# Nanobody mutations at the interface with a SnoaL-like protein

The target was a bacterial SnoaL-like domain-containing protein.

Target sequence: MRPLIDRYIDAYNRIDVDAMLLTLHPAIVFENHAGGQRTLRTEGLLDFDRLARSTQPLFSARRQVITAYREQGDTAWAEIQFDGIFAIDLPNGIRAGQRIAMPGRSEYRVFDGLLVYIADHSA

Starting nanobody, numbered sequentially along the chain: QLQLVESGGGLVQAGGSMRLSCAASGSTFDILTGWHRQAPGKQRELVAAILLGFIQYDDSVKGRFTISRDNTKNTVYLQMNSLKVEDTAVYYCARSLSDEITEAYWGQGTQVTVSS

The predicted pose of the binder on its target:
Amino acid sequence: MRPLIDRYIDAYNRIDVDAMLLTLHPAIVFENHAGGQRTLRTEGLLDFDRLARSTQPLFSARRQVITAYREQGDTAWAEIQFDGIFAIDLPNGIRAGQRIAMPGRSEYRVFDGLLVYIADHSA
Amino acid sequence: QLQLVESGGGLVQAGGSMRLSCAASGSTFDILTGWHRQAPGKQRELVAAILLGFIQYDDSVKGRFTISRDNTKNTVYLQMNSLKVEDTAVYYCARSLSDEITEAYWGQGTQVTVSS
């Protein structure tokens, strides 16, 4: 399952939403967790697509790197280093060109050769 | 049409706690949501924000304030603990929608007064 996750992350790092969707099962669930709480959830390809495309203008560059990896059965866990450069000013005070970097971890599940669950966790 | 309604403000003694709520109507998806505050004679400043799931706090409130959201109620919260007189301000919630991410919708504001 690592090659599938690598294709997803490579597409993510290229900001290529269509390529990301090709790795996903139609029943995909995406979650984001921060500070011990779920901050986002999407169900299905349509909602994932809308979320992913809404984020395209935010970054001029973004990158996830797997720094540790483990899998068992249909589930994988990765420690992630995230780096990004914002492309635009945002109302919260973020400026174009501003950088963000943070560690995180991701959980993946595979069904029928495709990613059916992705959960991203950050502090 | 998006409307934001803040609630939960009022008078509280220093060292106390308060929870602000920001309910939204008409929108199901936002990219950036957060809380700002403005004290009399001062500029509006960021307090806390959730951007795509990343959480940001102003240094002055880190460890004391917690932002959270309940997507089923389309509501964002600010839990404020260990309140100080310096936290006295009008608190505004703000949201940016996926369609116009650089534009913010603001609530009317709720007064928080911390007495010594």

All structures and binding changes described here were computed, not measured.

## The target's strands, loops and helix face

The first variant carried I55R, in the binder's CDR2, where Ile55 rested against target Ala34. The mutant was predicted to bind less avidly than the starting design, which remained the reference. Arg55 still touched Ala34 and hydrogen-bonded to the backbone of target Ala123, but a backbone hydrogen bond between binder Ile67 and target Gln37 disappeared. The longer side chain may have disturbed the fit along this strand.

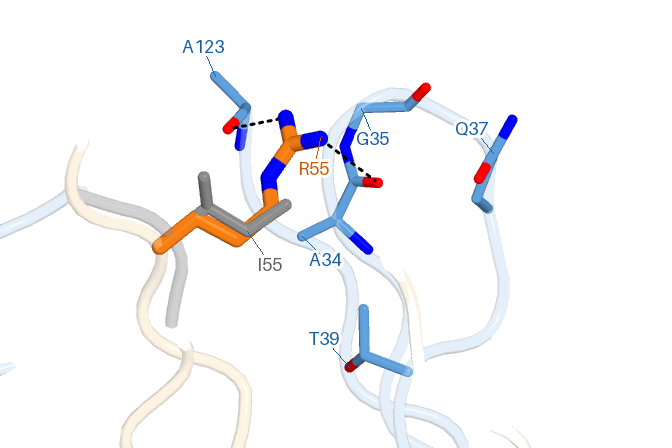
I55R near target Ala34, Gln37 and Ala123, with the old side chain gray, the new one orange and target residues blue. In every panel, a dashed line is a polar contact in that particular model; the text follows the consensus of the predictions, so the two can differ.

Q56E put a charge on binder Gln56, which hydrogen-bonded to Asn92 in a target loop. The binder's predicted hold loosened. No reliable pose emerged, so the contacts could not show why, although glutamate does lack glutamine's hydrogen-bond donor.

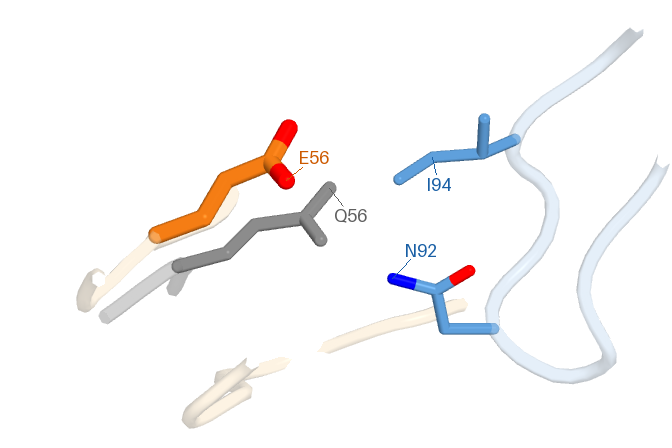
Q56E beside target Asn92 and Ile94.

In CDR1, I31D replaced an isoleucine that only grazed target Leu51, Ser54 and Leu58. It was a large setback for predicted binding, and the variant could not be placed with confidence. A carboxylate may be costly beside this leucine-rich helix face, even where contact is light.

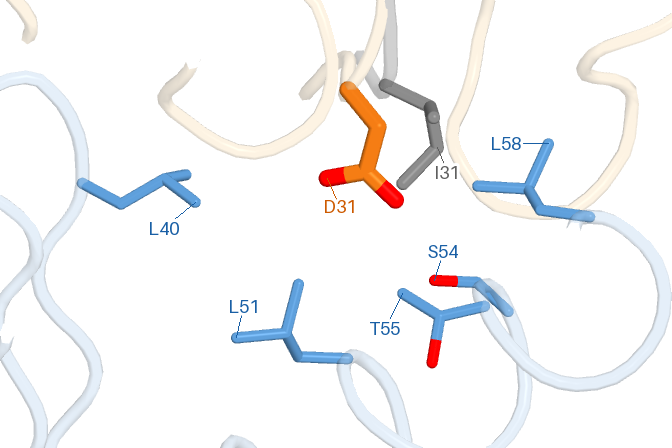
I31D laid onto the earlier design's pose, near target Leu51, Ser54 and Leu58.

F54Q removed a CDR2 aromatic ring that lay against target Phe82 and Met102. The modelled complex was weaker. Gln54 kept only the Met102 contact, and although binder Phe29 gained contacts with target Thr42 and Arg50, these apparently did not make up for the lost ring packing.

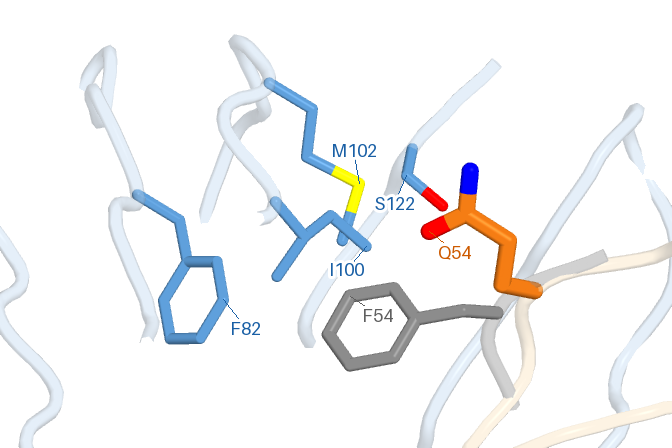
F54Q among target Phe82, Ile100 and Met102.

In CDR3, S98K lengthened a residue that just brushed target Ser54. The variant's predicted grip loosened. Lys98 did pack against Ser54, but its positive charge near target Arg50 may have cost more than the contact returned.

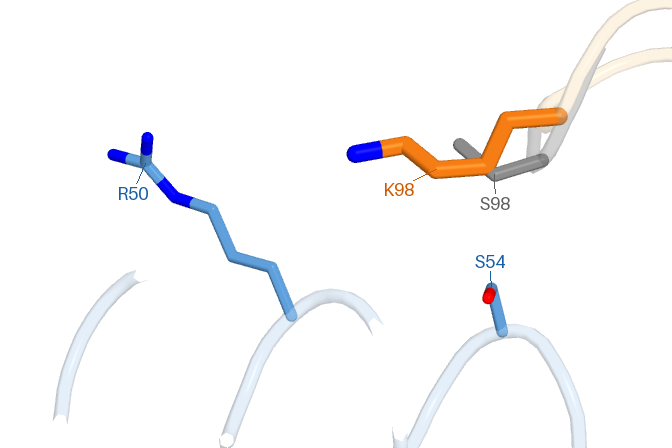
S98K beside target Arg50 and Ser54.

I55K placed lysine where binder Ile55 met target Ala34. The computed verdict was a severe impairment, with no dependable pose to inspect. Both positively charged replacements had now fared poorly, suggesting that this strand prefers a compact, nonpolar neighbor. Why lysine cost more than arginine was unclear.

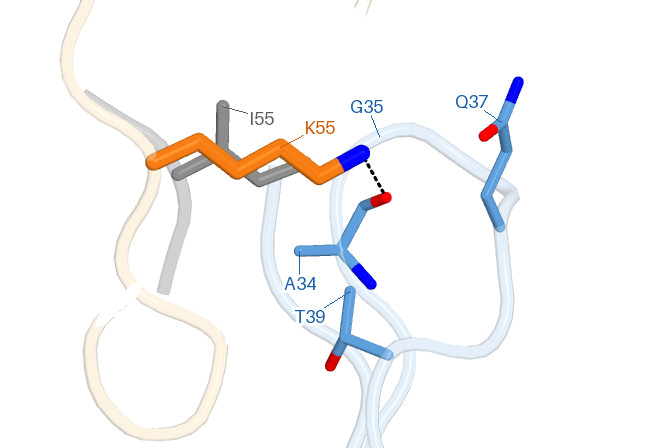
I55K near target Ala34, Gly35, Gln37 and Thr39.

## The base of CDR1

T33A trimmed a binder threonine that had no consistent contact with the target. The mutant was expected to bind more avidly than the starting design, and it became the new reference. Ala33 made no lasting contact either, so the interface did not explain the gain. An indirect effect on the binder's loops was one possibility.

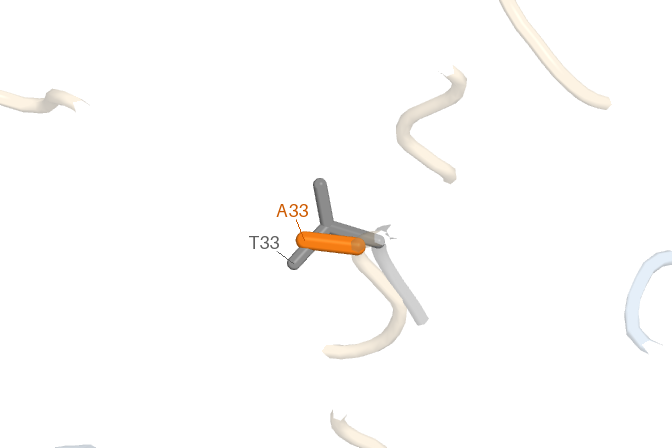
T33A, with no target residue close enough to be drawn.

## The nonpolar surface around target Leu90

With T33A carried forward, I101V shortened a CDR3 isoleucine that touched target Leu58, Ile88 and Leu90. The predicted hold stayed about the same, and the reference kept Ile101. Val101 lost Ile88 but still reached both leucines, which was apparently enough.

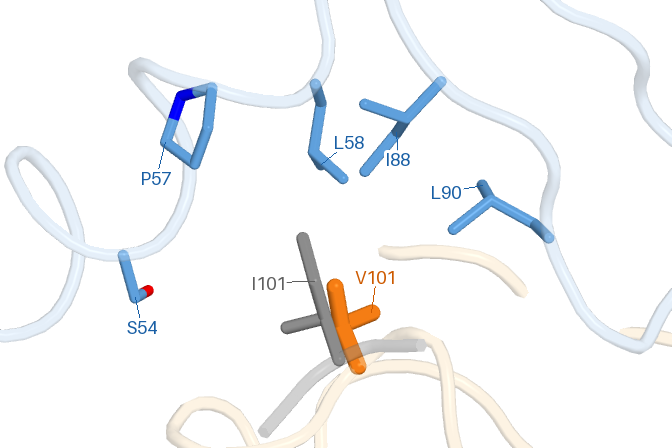
I101V among target Leu58, Ile88 and Leu90.

I101N gave the same position a polar side chain, facing the same three target residues. This was a setback for modelled binding. Asn101 found no stable partner, although binder Ile31 now met target Ser54 and binder Thr102 met target Ile88. Taken with valine, this suggested that nonpolar character mattered more here than exact size.

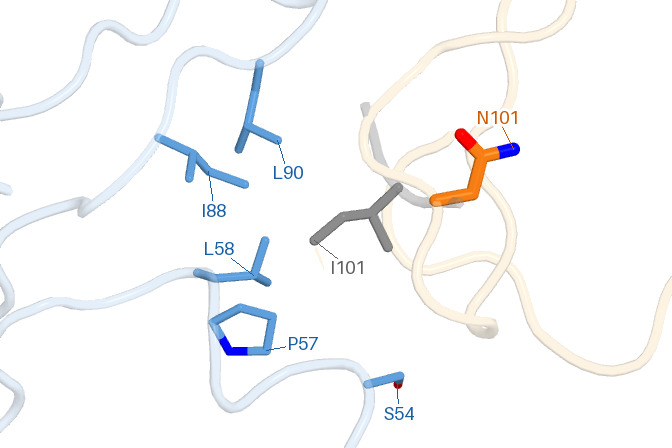
I101N among target Leu58, Ile88 and Leu90.

L51S cut back the binder's own Leu51, in CDR2, which nestled against target Phe86 and Leu90. The complex was predicted to be far weaker. Its pose was too uncertain to interpret, but a small hydroxyl side chain would probably cover that nonpolar patch poorly.

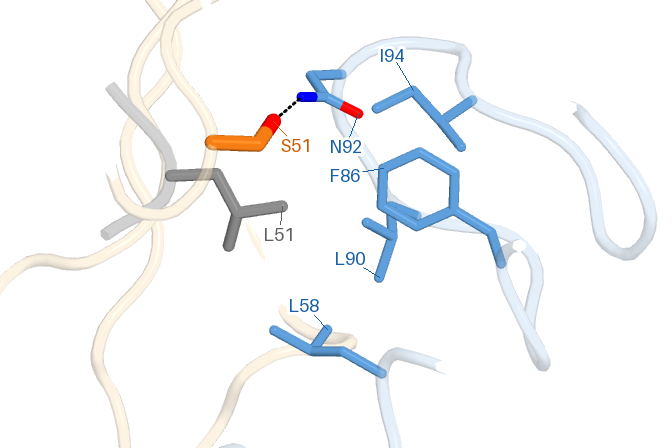
L51S near target Leu58, Phe86 and Leu90.

## Around target Arg50

F29E replaced a CDR1 phenylalanine that, in the current reference, leaned on target Thr42, Arg50 and Leu51. The variant's computed grip loosened. Glu29 formed a salt bridge with Arg50 but gave up the packing, and the ion pair was presumably worth less than the surface the ring had buried.

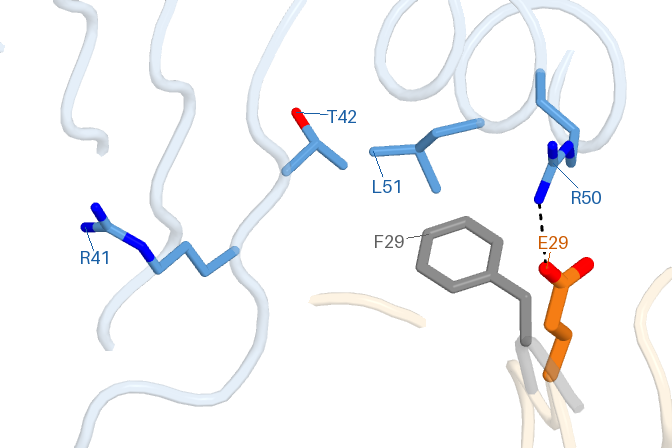
F29E beside target Thr42, Arg50 and Leu51.

F29T put a small, neutral residue in place of the same ring. The prediction was again an impairment. Thr29 only skimmed target Leu40, while binder Ile31 picked up target Thr55. Since charged and neutral replacements both lost ground, the missing hydrophobic bulk was the likeliest common cause.

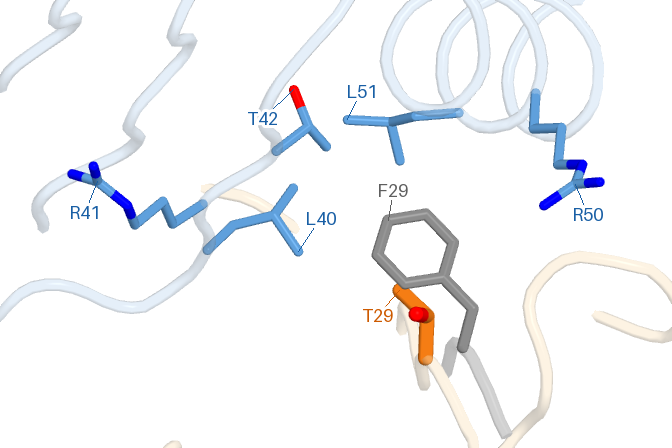
F29T near target Leu40, Thr42, Arg50 and Leu51.

## The target's sheet and the neighboring helix

G53S added a side chain at binder Gly53, in CDR2, which made a backbone hydrogen bond to target Ser122. The mutant was expected to bind much as the reference did, and it was not kept. Ser53 retained that bond and touched target Asn32. Elsewhere, binder Ile31 gained target Leu40 and binder Leu51 lost target Leu90, so the changes may have cancelled out.

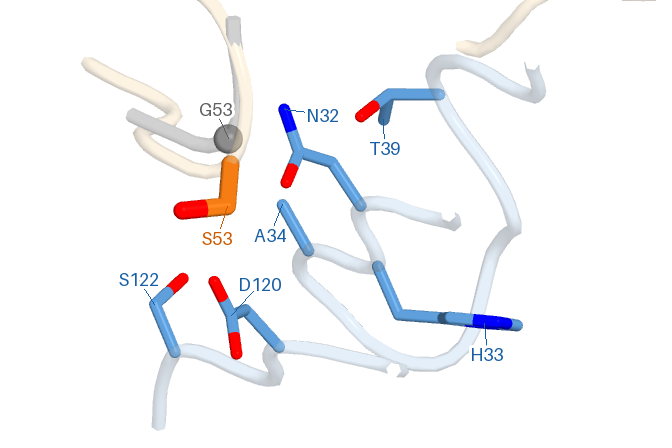
G53S near target Asn32, Asp120 and Ser122.

G53R put a long, charged side chain on that same glycine. The predicted hold tightened, and G53R joined T33A in the reference. Arg53 packed against target Asn32, Asp120 and Ser122, made backbone hydrogen bonds to Asn32 and Ser122, and added another hydrogen bond to Ser122 and a salt bridge with Asp120. Unlike serine, it reached the acidic residue. Charge probably paid here because it found a partner without displacing a well-packed side chain.

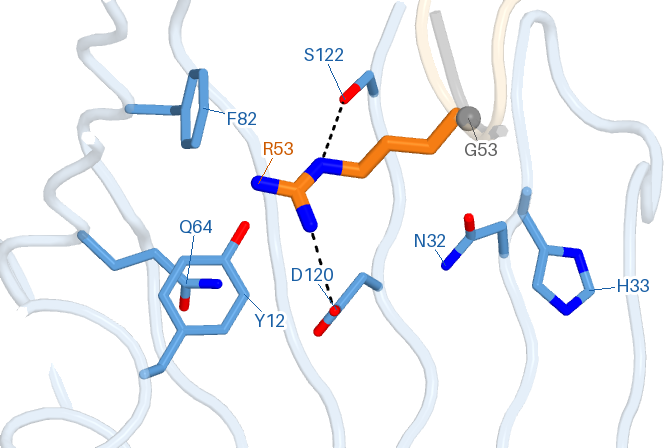
G53R among target Tyr12, Asn32, Asp120 and Ser122.

Next door, F54D exchanged the binder ring, now contacting target Phe82, Ile100 and Met102, for a short acid. This was a major setback for predicted binding. Asp54 kept Ile100 and Met102 but lost Phe82. Binder Arg53 also lost its contacts with target Asn32 and its packing against Ser122, while binder Leu52 gained contacts with target Asn32 and Leu58. A charge among nonpolar residues was probably costly in itself, and it seemed to unsettle the loop as well.

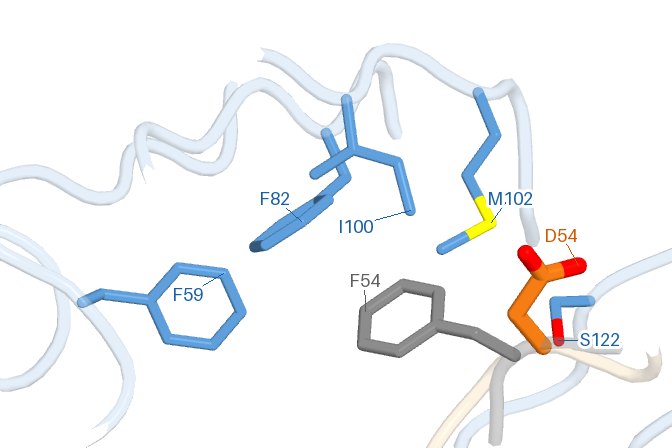
F54D among target Phe82, Ile100 and Met102.

S98L replaced the CDR3 serine that lightly touched target Ser54. The modelled complex was tighter, and this mutation was also carried forward. Leu98 lay along the target helix against Arg50, Leu51 and Ser54. That apparently outweighed two losses: the backbone hydrogen bond between binder Arg53 and target Ser122, and the contact of binder Ile101 with target Leu90. Lysine had fared worse here in the starting design, so the benefit likely came from adding bulk without positive charge.

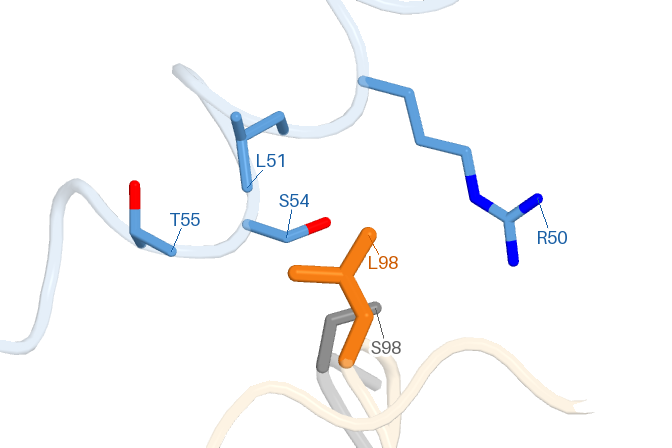
S98L beside target Arg50, Leu51 and Ser54.

F54V put a smaller nonpolar residue where binder Phe54 met target Phe82, Ile100 and Met102. The variant's predicted grip loosened. Val54 touched Ile100 and Met102 but not Phe82, although binder Arg53 regained its backbone bond to target Ser122. Glutamine, aspartate and valine had all lost Phe82, which suggested that the position needed the ring's reach as well as its hydrophobicity.

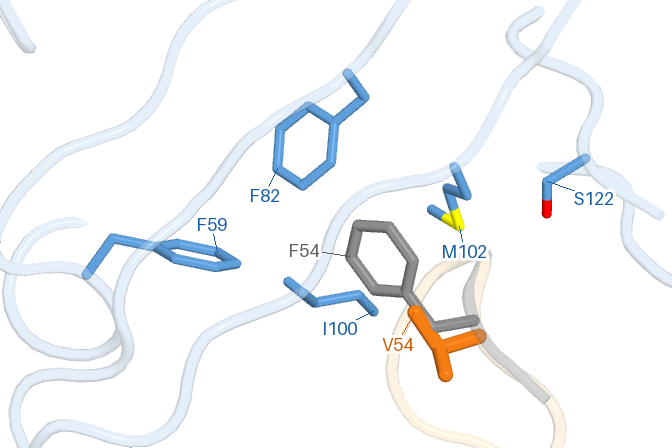
F54V among target Phe82, Ile100 and Met102.

R53P substituted proline for the binder arginine that engaged target Asn32, Asp120 and Ser122. The computed verdict was a large impairment. Pro53 made only a backbone hydrogen bond to Ser122. Binder Leu52 and Asn71 lost their hydrogen bonds to target Thr39, and Leu52 traded target Thr55 for target Asn32 and Leu51, while binder Leu51 recovered target Leu90. Losing the salt bridge probably hurt, and proline's constrained backbone may also have reshaped the loop.

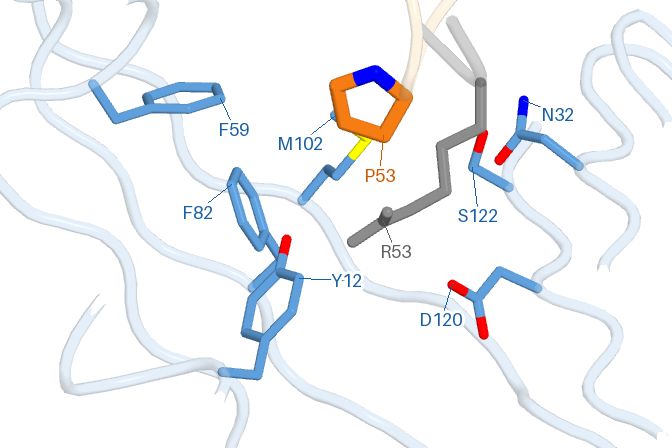
R53P near target Asn32, Asp120 and Ser122.

## The whole interface

The best design carried T33A, G53R and S98L. It was predicted to bind far better than the starting nanobody, and its interface was modelled with confidence.

Final sequence: QLQLVESGGGLVQAGGSMRLSCAASGSTFDILAGWHRQAPGKQRELVAAILLRFIQYDDSVKGRFTISRDNTKNTVYLQMNSLKVEDTAVYYCARSLLDEITEAYWGQGTQVTVSS

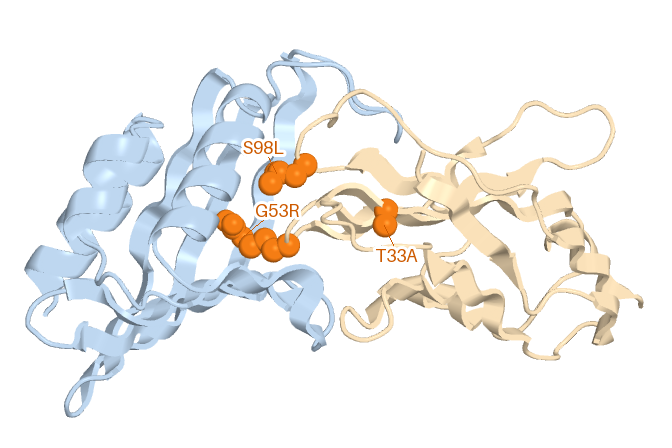
The final complex, with the target pale blue, the binder pale orange and the side chains changed by T33A, G53R and S98L as orange spheres.

The predictions favored a largely nonpolar interface centered on CDR2, with a well-placed charge: binder Arg53 paired with target Asp120. Around it, they favored an aromatic ring at binder position 54 reaching target Phe82, leucine at 51 against target Phe86, isoleucine at 55 beside target Ala34, and a neutral amide at 56 for target Asn92. In the binder's other loops, they preferred a bulky hydrophobe at 29, leucine at 98 along the target helix, and isoleucine or valine at 101 near target Leu58. Alanine was preferred to threonine at 33, for no reason visible in the contacts.

The changes to avoid, on these predictions, were acids at binder positions 29, 31, 54 and 56, positive charge at 55 and 98, proline at 53, and small or polar replacements at 29, 51 and 54, along with a polar one at 101. A new salt bridge or hydrogen bond did not improve predicted binding when it came at the expense of a well-packed hydrophobic residue.